# Reading a Nanobody Interface, One Mutation at a Time

The target is a STAS/SEC14 domain-containing protein from an Anaerolineae bacterium. The sequence used here may be only one domain of it.

Target sequence: MAIQSDWLVPNTVILTRYSGAPTEEEILNNSDETIALIDSSDAPFVHVIVDSAEVTKSPPLSVTVKTAKASPRHQRAGWILTVGGQNALVQFATSIARQLLQVRTQNFDTIDDAIAYLKTVDETIDWSQIRTELIRS

The site is mostly helical. Its helices contribute Leu61, Ser62, Val65, Lys69, Ala88, Leu89, Gln91, Phe92, Ser95, Ile96, Arg98, Gln99 and Leu100. Strand residues Gln106 and Asn107 and loop residues Pro60, Gly85 and Gln86 complete it. A binder therefore meets a mixture of nonpolar side chains, polar side chains and the positive charges of Lys69 and Arg98.

The binder is a nanobody, a single antibody domain that reaches its target with three variable loops (CDR1, CDR2 and CDR3) and, here, some framework residues. Its residues are numbered straight along the chain.

Starting design: EVQLQESGGGLVQAGGSLRLSCAASGSSLSDYNAGWYRQAPGKQREVVAVIFTDGSAQYVDSVKGRFTISRDNAKNTVYLQMNSLKPEDTAVYYCNVQRAGNPNYYEWGKGTLVTVSS

In silico complex, binder last:
Amino acid sequence: MAIQSDWLVPNTVILTRYSGAPTEEEILNNSDETIALIDSSDAPFVHVIVDSAEVTKSPPLSVTVKTAKASPRHQRAGWILTVGGQNALVQFATSIARQLLQVRTQNFDTIDDAIAYLKTVDETIDWSQIRTELIRS
Amino acid sequence: EVQLQESGGGLVQAGGSLRLSCAASGSSLSDYNAGWYRQAPGKQREVVAVIFTDGSAQYVDSVKGRFTISRDNAKNTVYLQMNSLKPEDTAVYYCNVQRAGNPNYYEWGKGTLVTVSS
């Protein structure tokens, strides 16, 4: 699978890792999986860290726009924090989502920086439950 | 700080062509990814085409084959060549730049109106 999602912190923080050459179908399936994960949580907000460092071929712009429009949104979705500053299309898409779609999103160099940001914006996250084995690559 | 000014908009018949220019001042565009966006009346602004610092370009499906984005870093300018124009292309066209590696730094142009009459 080019895209894998799992709880980095149970109930509150999802880690999604992109790798290889994600397809339109894989992106849409992951959006549905993310909704299902948020549904399984009773937290007031569920945040997502998206790590694209292992992407070797980004989806075309047309696919990126199409999947953003087709993706379901969840009322309890919180921040979407992207990691992997070398993928220009991901940086461009994140900036567009923030500027035009008013999604709470920001880009970071590392997962540790994204975690530090989450600690400043949501003090309810129980970081003692972090699954650090998911960060190792 | 970069400042952007679009030009080249106007009224054109369907099937015609226009070339938009986005001139930058205050900073070099060589470190920026650039794009053209458009906003039709009553609709949200949408991306049309993007060009990256390495010169590669991507387009939304509705303009592929008709529009070409290009950049000239020596002139600090980004272009949009629009061919085979349709009434659906009528919109205000905006230039946007985002600093490569740090998309938190971006700037919008003022917009230039393109009207395509049938």

Structures and outcomes alike are computed, and the binding effects would need experiments to confirm them. Each step below changes the best design so far, and the result is compared with that same design.

## Step 1: glycine 101 to tyrosine, with tyrosine 106 to arginine

Problem: Both positions lie in CDR3. Glycine has no side chain, so the first mutation adds a large aromatic one, while the second replaces an aromatic ring with a positive charge. How does the pair fare?

Solution: The modelled interaction gets weaker, and the starting design stays in place. There, the binder's Gly101 makes a hydrogen bond through its backbone to the target's Gln91, and Tyr106 packs against the target's Gln99. Neither replacement is placed reliably by the model, so no new contacts can be read. Added bulk at 101 may be hard to fit, but the pair cannot be separated.

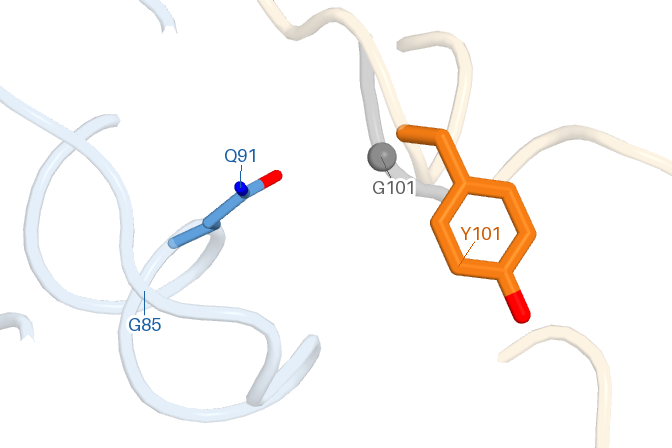
Glycine 101 to tyrosine on the binder, old side chain gray and new one orange, with the target's Gly85 and Gln91 in blue. Here and below, any dashes link polar atoms that lie close in one sampled model; the text goes by what most predictions agree on, which may be fewer bonds.

## Step 2: glycine 101 to threonine

Problem: Now CDR3 position 101 changes alone, to a smaller, polar side chain. Does the site accept it?

Solution: This variant is predicted to bind more weakly, so Gly101 stays. The backbone hydrogen bond from Gly101 to the target's Gln91 is what the best design so far has here, and Thr101 has no dependable modelled position to compare with it. Even a modest side chain may crowd this spot.

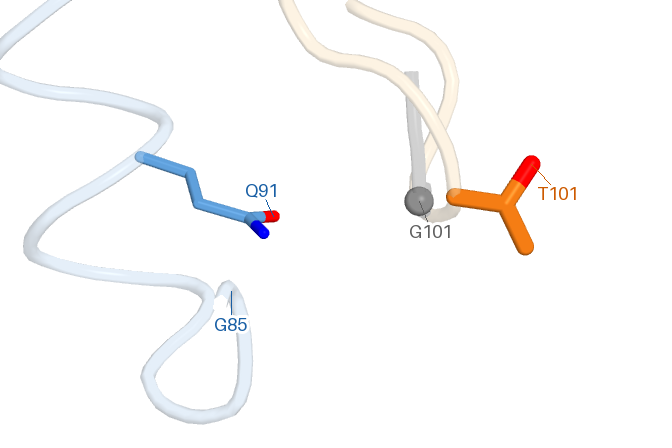
Glycine 101 to threonine on the binder, with the target's Gly85 and Gln91.

## Step 3: tyrosine 59 to phenylalanine, with asparagine 102 to isoleucine

Problem: The first mutation, in CDR2, removes only a hydroxyl group. The second, in CDR3, trades a polar side chain for a nonpolar one. What do they do together?

Solution: Predicted binding is reduced, and neither mutation is kept. The original contacts are slight: Tyr59 grazes the target's Leu61 and Ser62, and Asn102 grazes its Gln91. The new side chains are not positioned with confidence. Both mutations remove polarity, which may matter, but the contacts do not show which one is responsible.

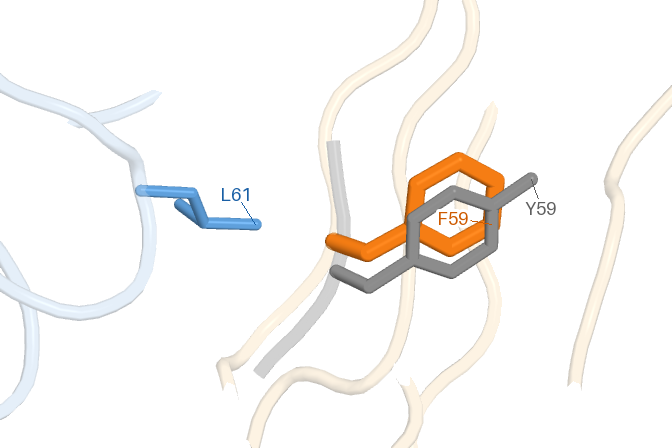
Tyrosine 59 to phenylalanine on the binder, with the target's Leu61.

## Step 4: asparagine 96 to glutamate

Problem: This CDR3 mutation lengthens the side chain and gives it a negative charge. Does that suit the target?

Solution: Yes, by the model's estimate: the new design is expected to be a stronger binder, and it becomes the best design so far. Asn96 hydrogen-bonds to the target's Gln99, and Glu96 does the same, so the listed contact does not explain the gain. A negative charge near the target's positive Arg98 is one possible reason.

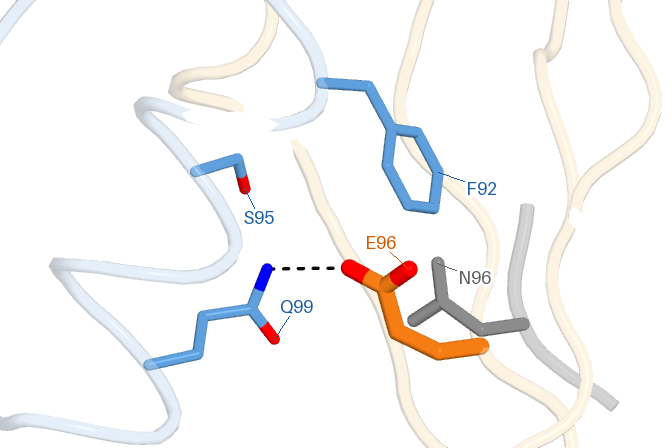
Asparagine 96 to glutamate on the binder, with the target's Phe92, Ser95 and Gln99.

## Step 5: alanine 34 to valine

Problem: Position 34 is in CDR1, and the mutation makes a small nonpolar side chain somewhat larger. Is there anything to gain?

Solution: The mutation is predicted to stabilize the complex, and Val34 is carried forward alongside Glu96. The contacts do not say why. Ala34 has only a marginal touch on the target's Phe92, and Val34 holds no lasting contact with the target at all.

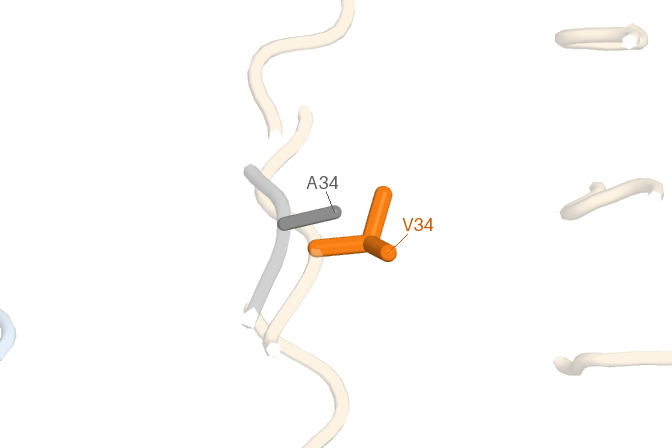
Alanine 34 to valine on the binder, with no target residue close enough to be drawn.

## Step 6: glutamate 96 to asparagine

Problem: This mutation restores the original CDR3 residue, now in a design that carries Val34. Does the design still depend on glutamate?

Solution: It appears to, because the modelled interaction gets much weaker, and Glu96 stays. Asn96 still hydrogen-bonds to the target's Gln99, as Glu96 does, so that bond alone is not enough. Elsewhere, the binder's Gln98 loses its packing against the target's Phe92. The missing negative charge is a plausible cause.

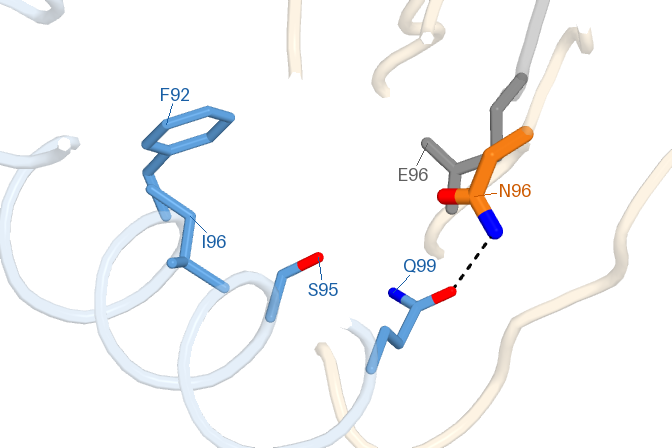
Glutamate 96 to asparagine on the binder, with the target's Phe92, Ser95, Ile96 and Gln99.

## Step 7: valine 50 to arginine, with tyrosine 106 to methionine

Problem: In CDR2, a compact nonpolar residue becomes long and positively charged. In CDR3, an aromatic residue becomes a flexible nonpolar one. Can the interface absorb both?

Solution: The pair is predicted to destabilize the complex severely, and the best design so far is unchanged. In that design Val50 packs against the target's Phe92 and Tyr106 against its Gln99, while neither new side chain has a trustworthy position. A charged arginine is a poor match for nonpolar Phe92, though the share of each mutation is unknown.

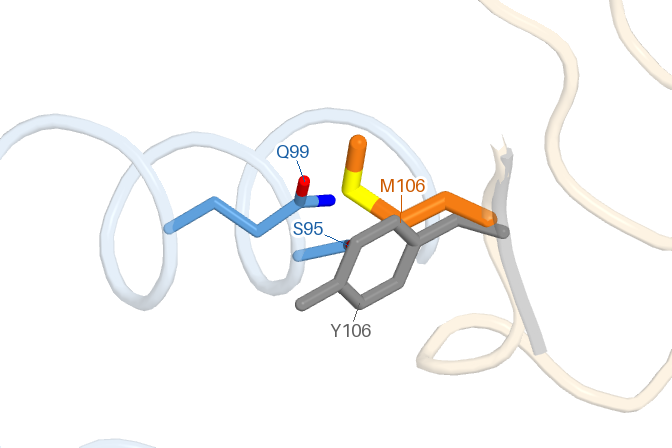
Tyrosine 106 to methionine, with the variant laid onto the earlier design's pose, and the target's Ser95 and Gln99.

## Step 8: tyrosine 59 to histidine, with glycine 101 to proline

Problem: CDR2 receives a smaller, more polar ring, and CDR3 receives a rigid residue. What follows?

Solution: The variant is expected to be a far weaker binder, and neither mutation is kept. Yet the contacts barely change. His59 still brushes the target's Leu61 but no longer its Ser62, and Pro101 keeps the backbone hydrogen bond to Gln91 that Gly101 makes. These contacts do not account for so large a loss, nor do they assign it to either mutation.

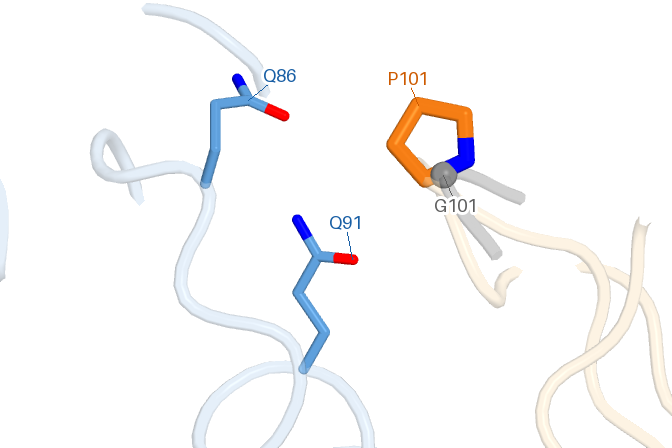
Glycine 101 to proline on the binder, with the target's Gln86 and Gln91.

## Step 9: glutamate 96 to aspartate

Problem: Aspartate keeps the negative charge but has a shorter side chain. Is charge at this CDR3 position enough?

Solution: Apparently not: the variant is predicted to bind much more weakly, and Glu96 remains. Its hydrogen bond to the target's Gln99 shrinks to a marginal touch from Asp96. The binder's Val47 gains packing against the target's Val65, without rescuing the prediction. The likely lesson is that the charge also needs glutamate's length.

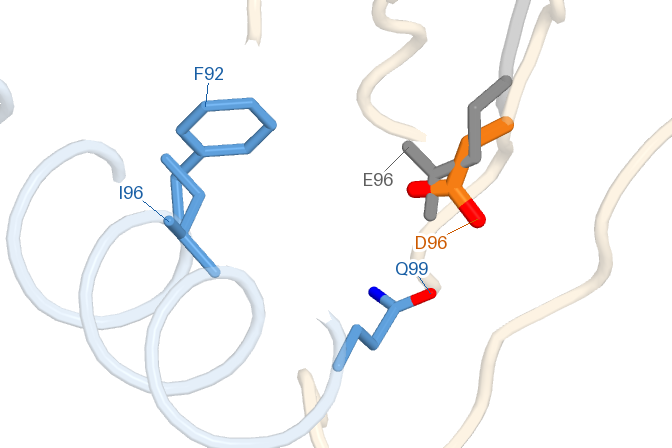
Glutamate 96 to aspartate on the binder, with the target's Phe92, Ile96 and Gln99.

## Step 10: glutamine 58 to alanine

Problem: This CDR2 mutation cuts a long polar side chain down to a methyl group. How much does the side chain matter?

Solution: A great deal, by this estimate, as predicted binding is strongly reduced and Gln58 stays. Its side chain hydrogen-bonds to the backbone of the target's Leu61 and also packs against that residue. Ala58 is not confidently placed, but its side chain cannot form a hydrogen bond, which probably explains much of the loss.

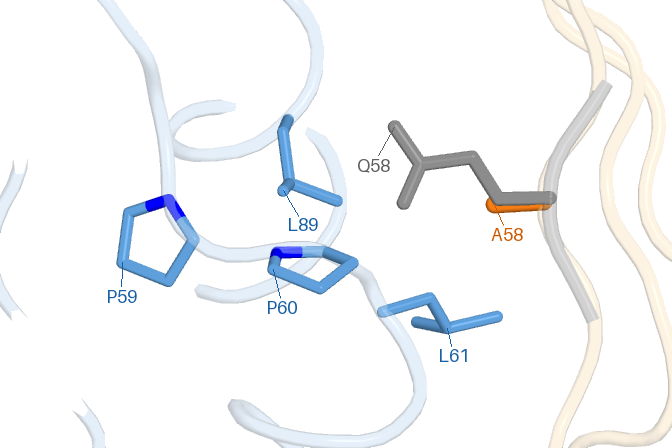
Glutamine 58 to alanine, with the variant laid onto the earlier design's pose, and the target's Pro59, Pro60, Leu61 and Leu89.

## Step 11: tyrosine 59 to asparagine

Problem: Here CDR2 position 59 changes alone, from a large aromatic residue to a small polar one. Does the design notice?

Solution: It does, since the modelled interaction gets weaker and Tyr59 is retained. The contacts give no reason: tyrosine and asparagine alike make only light contact with the target's Leu61 and Ser62.

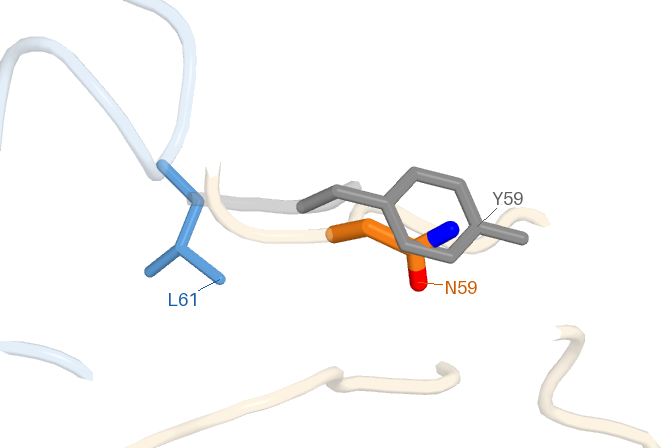
Tyrosine 59 to asparagine on the binder, with the target's Leu61.

## Step 12: tyrosine 106 to isoleucine

Problem: At this CDR3 position, a nonpolar but non-aromatic side chain replaces tyrosine. Will it serve as well?

Solution: No, the variant is predicted to bind more weakly, and Tyr106 stays. The tyrosine packs against the target's Gln99, whereas Ile106 only skims Ser95 and Arg98. There are gains elsewhere: the binder's Gln44 packs on the target's Leu100 and hydrogen-bonds to its backbone, and Val60 packs on Val65. They do not seem to make up for the lost tyrosine, perhaps because isoleucine is smaller and has no ring.

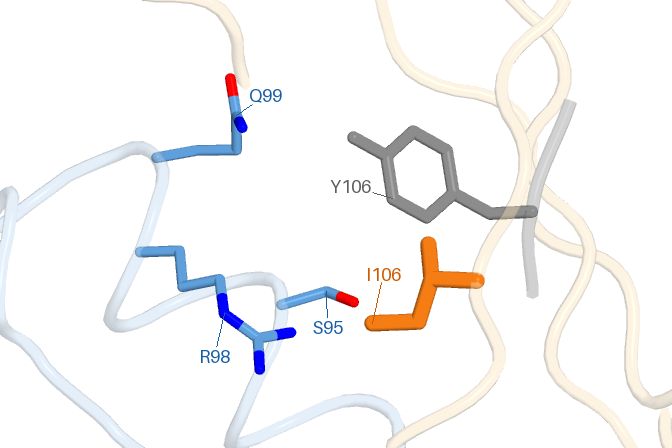
Tyrosine 106 to isoleucine on the binder, with the target's Ser95, Arg98 and Gln99.

## Step 13: glutamine 98 to isoleucine, with glycine 101 to serine

Problem: Both mutations are in CDR3. One turns a polar side chain nonpolar, and the other adds a very small polar side chain. What is the combined effect?

Solution: The complex is predicted to be far more stable, so Ile98 and Ser101 join Glu96 and Val34 in the best design so far. Gln98 packs on the target's Phe92, while Ile98 packs on Phe92 and Gln91. Ser101 gives up glycine's backbone hydrogen bond to Gln91 and keeps no lasting contact. Elsewhere, the binder's Tyr37 packs on Gln99, Gln44 packs on Leu100, and Glu96 forms a salt bridge with Arg98. Nonpolar Ile98 plausibly suits Phe92, but the gain belongs to the pair.

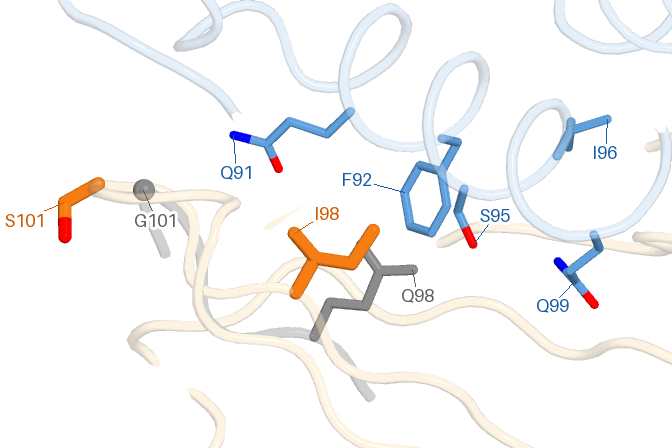
Glutamine 98 to isoleucine and glycine 101 to serine on the binder, with the target's Gln91, Phe92, Ser95, Ile96 and Gln99.

## Step 14: glutamine 58 to glutamate, with tyrosine 106 to threonine

Problem: The CDR2 mutation adds a negative charge at nearly the same size. The CDR3 mutation swaps a large ring for a small polar side chain. Do they help?

Solution: Predicted binding is reduced, and the best design so far stands. Glu58 keeps the hydrogen bond to the backbone of the target's Leu61 and the packing on that residue, but loses Gln58's packing on Leu89. Tyr106 packs on Arg98, which Thr106 scarcely reaches. The salt bridge between the binder's Glu96 and Arg98 also disappears. Threonine's small size may contribute, but this pair does not isolate it.

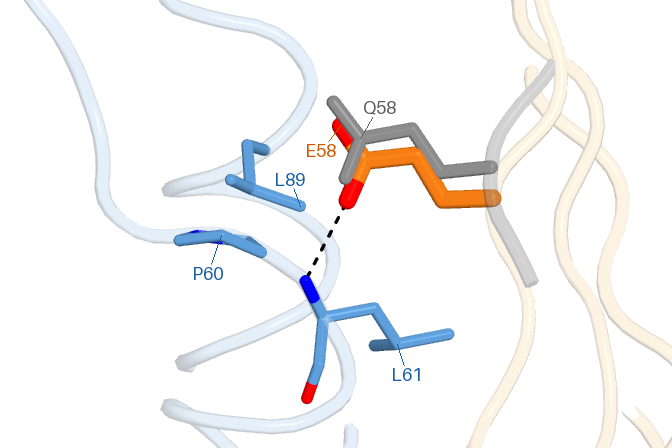
Glutamine 58 to glutamate on the binder, with the target's Pro60, Leu61 and Leu89.

## Step 15: valine 34 to serine, with glutamine 58 to glutamate

Problem: The charged CDR2 mutation returns, this time beside a CDR1 change from nonpolar to polar. Is this a better combination?

Solution: The variant is expected to be a weaker binder than the best design so far, which is kept. At the mutated positions little changes: Ser34, like Val34, just touches the target's Phe92, and Glu58 preserves Gln58's hydrogen bond to the backbone of Leu61 and its packing on Leu61 and Leu89. The losses are elsewhere, in Tyr37's packing on Gln99 and Glu96's salt bridge with Arg98. Which mutation causes them is unclear.

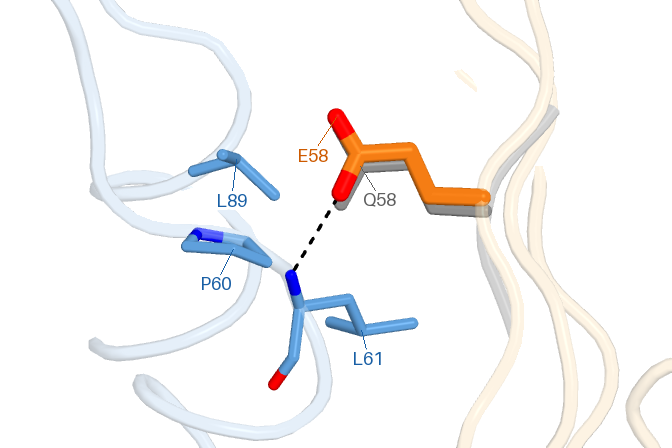
Glutamine 58 to glutamate on the binder, with the target's Pro60, Leu61 and Leu89.

## Step 16: tyrosine 106 to threonine

Problem: This CDR3 mutation is now tested by itself. Is it harmful without a partner?

Solution: Yes, it is predicted to destabilize the complex on its own, and Tyr106 stays. The tyrosine's packing on the target's Arg98 gives way to no lasting contact from Thr106. Tyr37's packing on Gln99 and Glu96's salt bridge with Arg98 are lost too. Threonine is probably too small to replace the tyrosine.

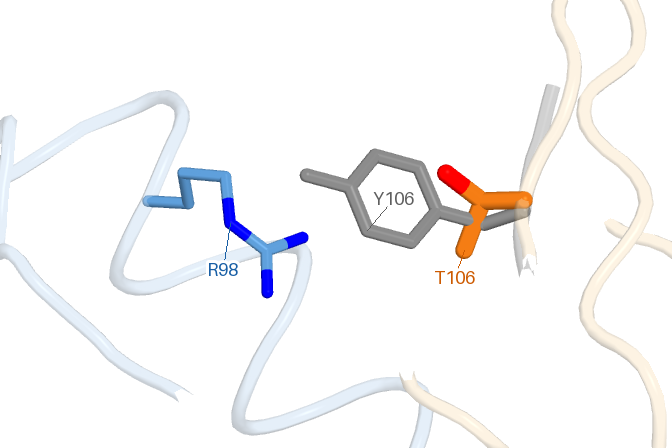
Tyrosine 106 to threonine on the binder, with the target's Arg98.

## Step 17: glutamate 96 to asparagine, with isoleucine 98 to phenylalanine

Problem: In CDR3, one mutation removes a negative charge and the other enlarges a nonpolar side chain. Can the larger residue compensate?

Solution: The modelled interaction gets much weaker, and neither mutation is kept. Glu96 has a hydrogen bond to the target's Ser95 and a salt bridge with Arg98; Asn96 has only a hydrogen bond to Gln99. Phe98 keeps Ile98's packing on Gln91 and Phe92 and adds Ser95. Around them, Tyr37 gains packing on Ile96 and Leu100, and Arg45 on Leu100, but Asn33 loses Phe92, and Tyr37 loses its hydrogen bond to Ser95 and its packing on Gln99. Losing the charge opposite Arg98 is a likely factor, though not a proven sole cause.

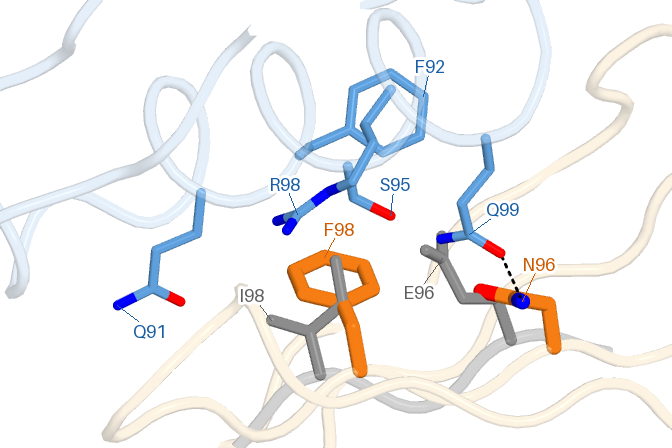
Glutamate 96 to asparagine and isoleucine 98 to phenylalanine on the binder, with the target's Gln91, Phe92, Ser95, Arg98 and Gln99.

## Step 18: isoleucine 98 to phenylalanine

Problem: With Glu96 left in place, is the larger aromatic residue acceptable at CDR3 position 98?

Solution: It is not favored: the variant is predicted to bind much more weakly, and Ile98 stays. Ile98 packs on the target's Gln91 and Phe92, whereas Phe98 packs on Gln91 and Ser95 and loses Phe92. Phenylalanine's greater size may be what disturbs the fit.

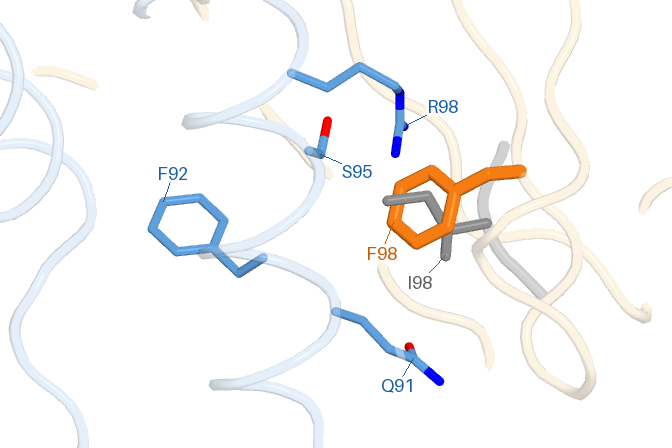
Isoleucine 98 to phenylalanine on the binder, with the target's Gln91, Phe92, Ser95 and Arg98.

## The resulting design

The overall best design is the one reached at step 13. It carries asparagine 96 to glutamate, alanine 34 to valine, glutamine 98 to isoleucine and glycine 101 to serine, and it is predicted to bind far more tightly than the starting design.

Final design: EVQLQESGGGLVQAGGSLRLSCAASGSSLSDYNVGWYRQAPGKQREVVAVIFTDGSAQYVDSVKGRFTISRDNAKNTVYLQMNSLKPEDTAVYYCEVIRASNPNYYEWGKGTLVTVSS

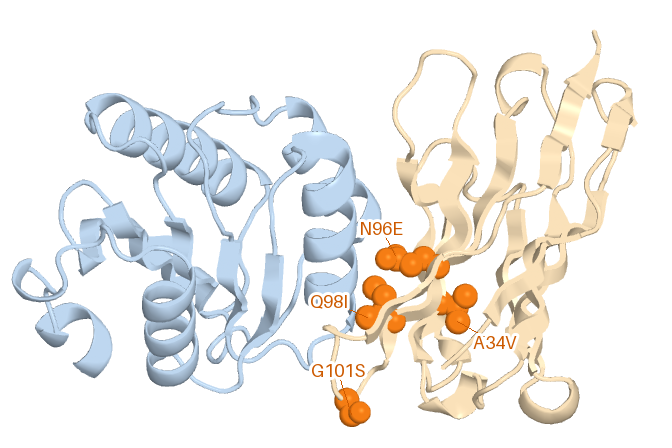
The whole final complex, with the target pale blue, the binder pale orange, and the side chains that differ from the start shown as orange spheres.

## What this target wants from a binder

The predictions favor a nonpolar center with well-placed polar contacts. In the final model, the binder's Val50, Phe52 and Ile98 pack on the target's Phe92, and Val47, Val50 and Val60 cover Leu61. Keep these side chains nonpolar. Arginine at 50 appears only in a losing pair, so its harm is suspected rather than isolated. At 98, isoleucine is favored over phenylalanine, while its advantage over glutamine was seen only together with serine 101.

Position 96 calls for glutamate, with both negative charge and reach, to meet Arg98 and Ser95. Asparagine lacks the charge and aspartate the length, and each is predicted to be much worse. Position 58 needs a long side chain that can hydrogen-bond to the backbone of Leu61. Glutamine is the safe choice, alanine is strongly disfavored, and glutamate has been tried only in losing pairs.

Position 106 favors tyrosine: isoleucine and threonine each weaken predicted binding alone, and arginine and methionine do so in pairs. Tyrosine is also the best choice seen at 59, though its contacts are too slight to show why. At 101, avoid bulk. Threonine loses alone, tyrosine and proline lose in pairs, and serine is accepted beside isoleucine 98. Valine at 34 is favored over alanine for reasons the contacts leave open.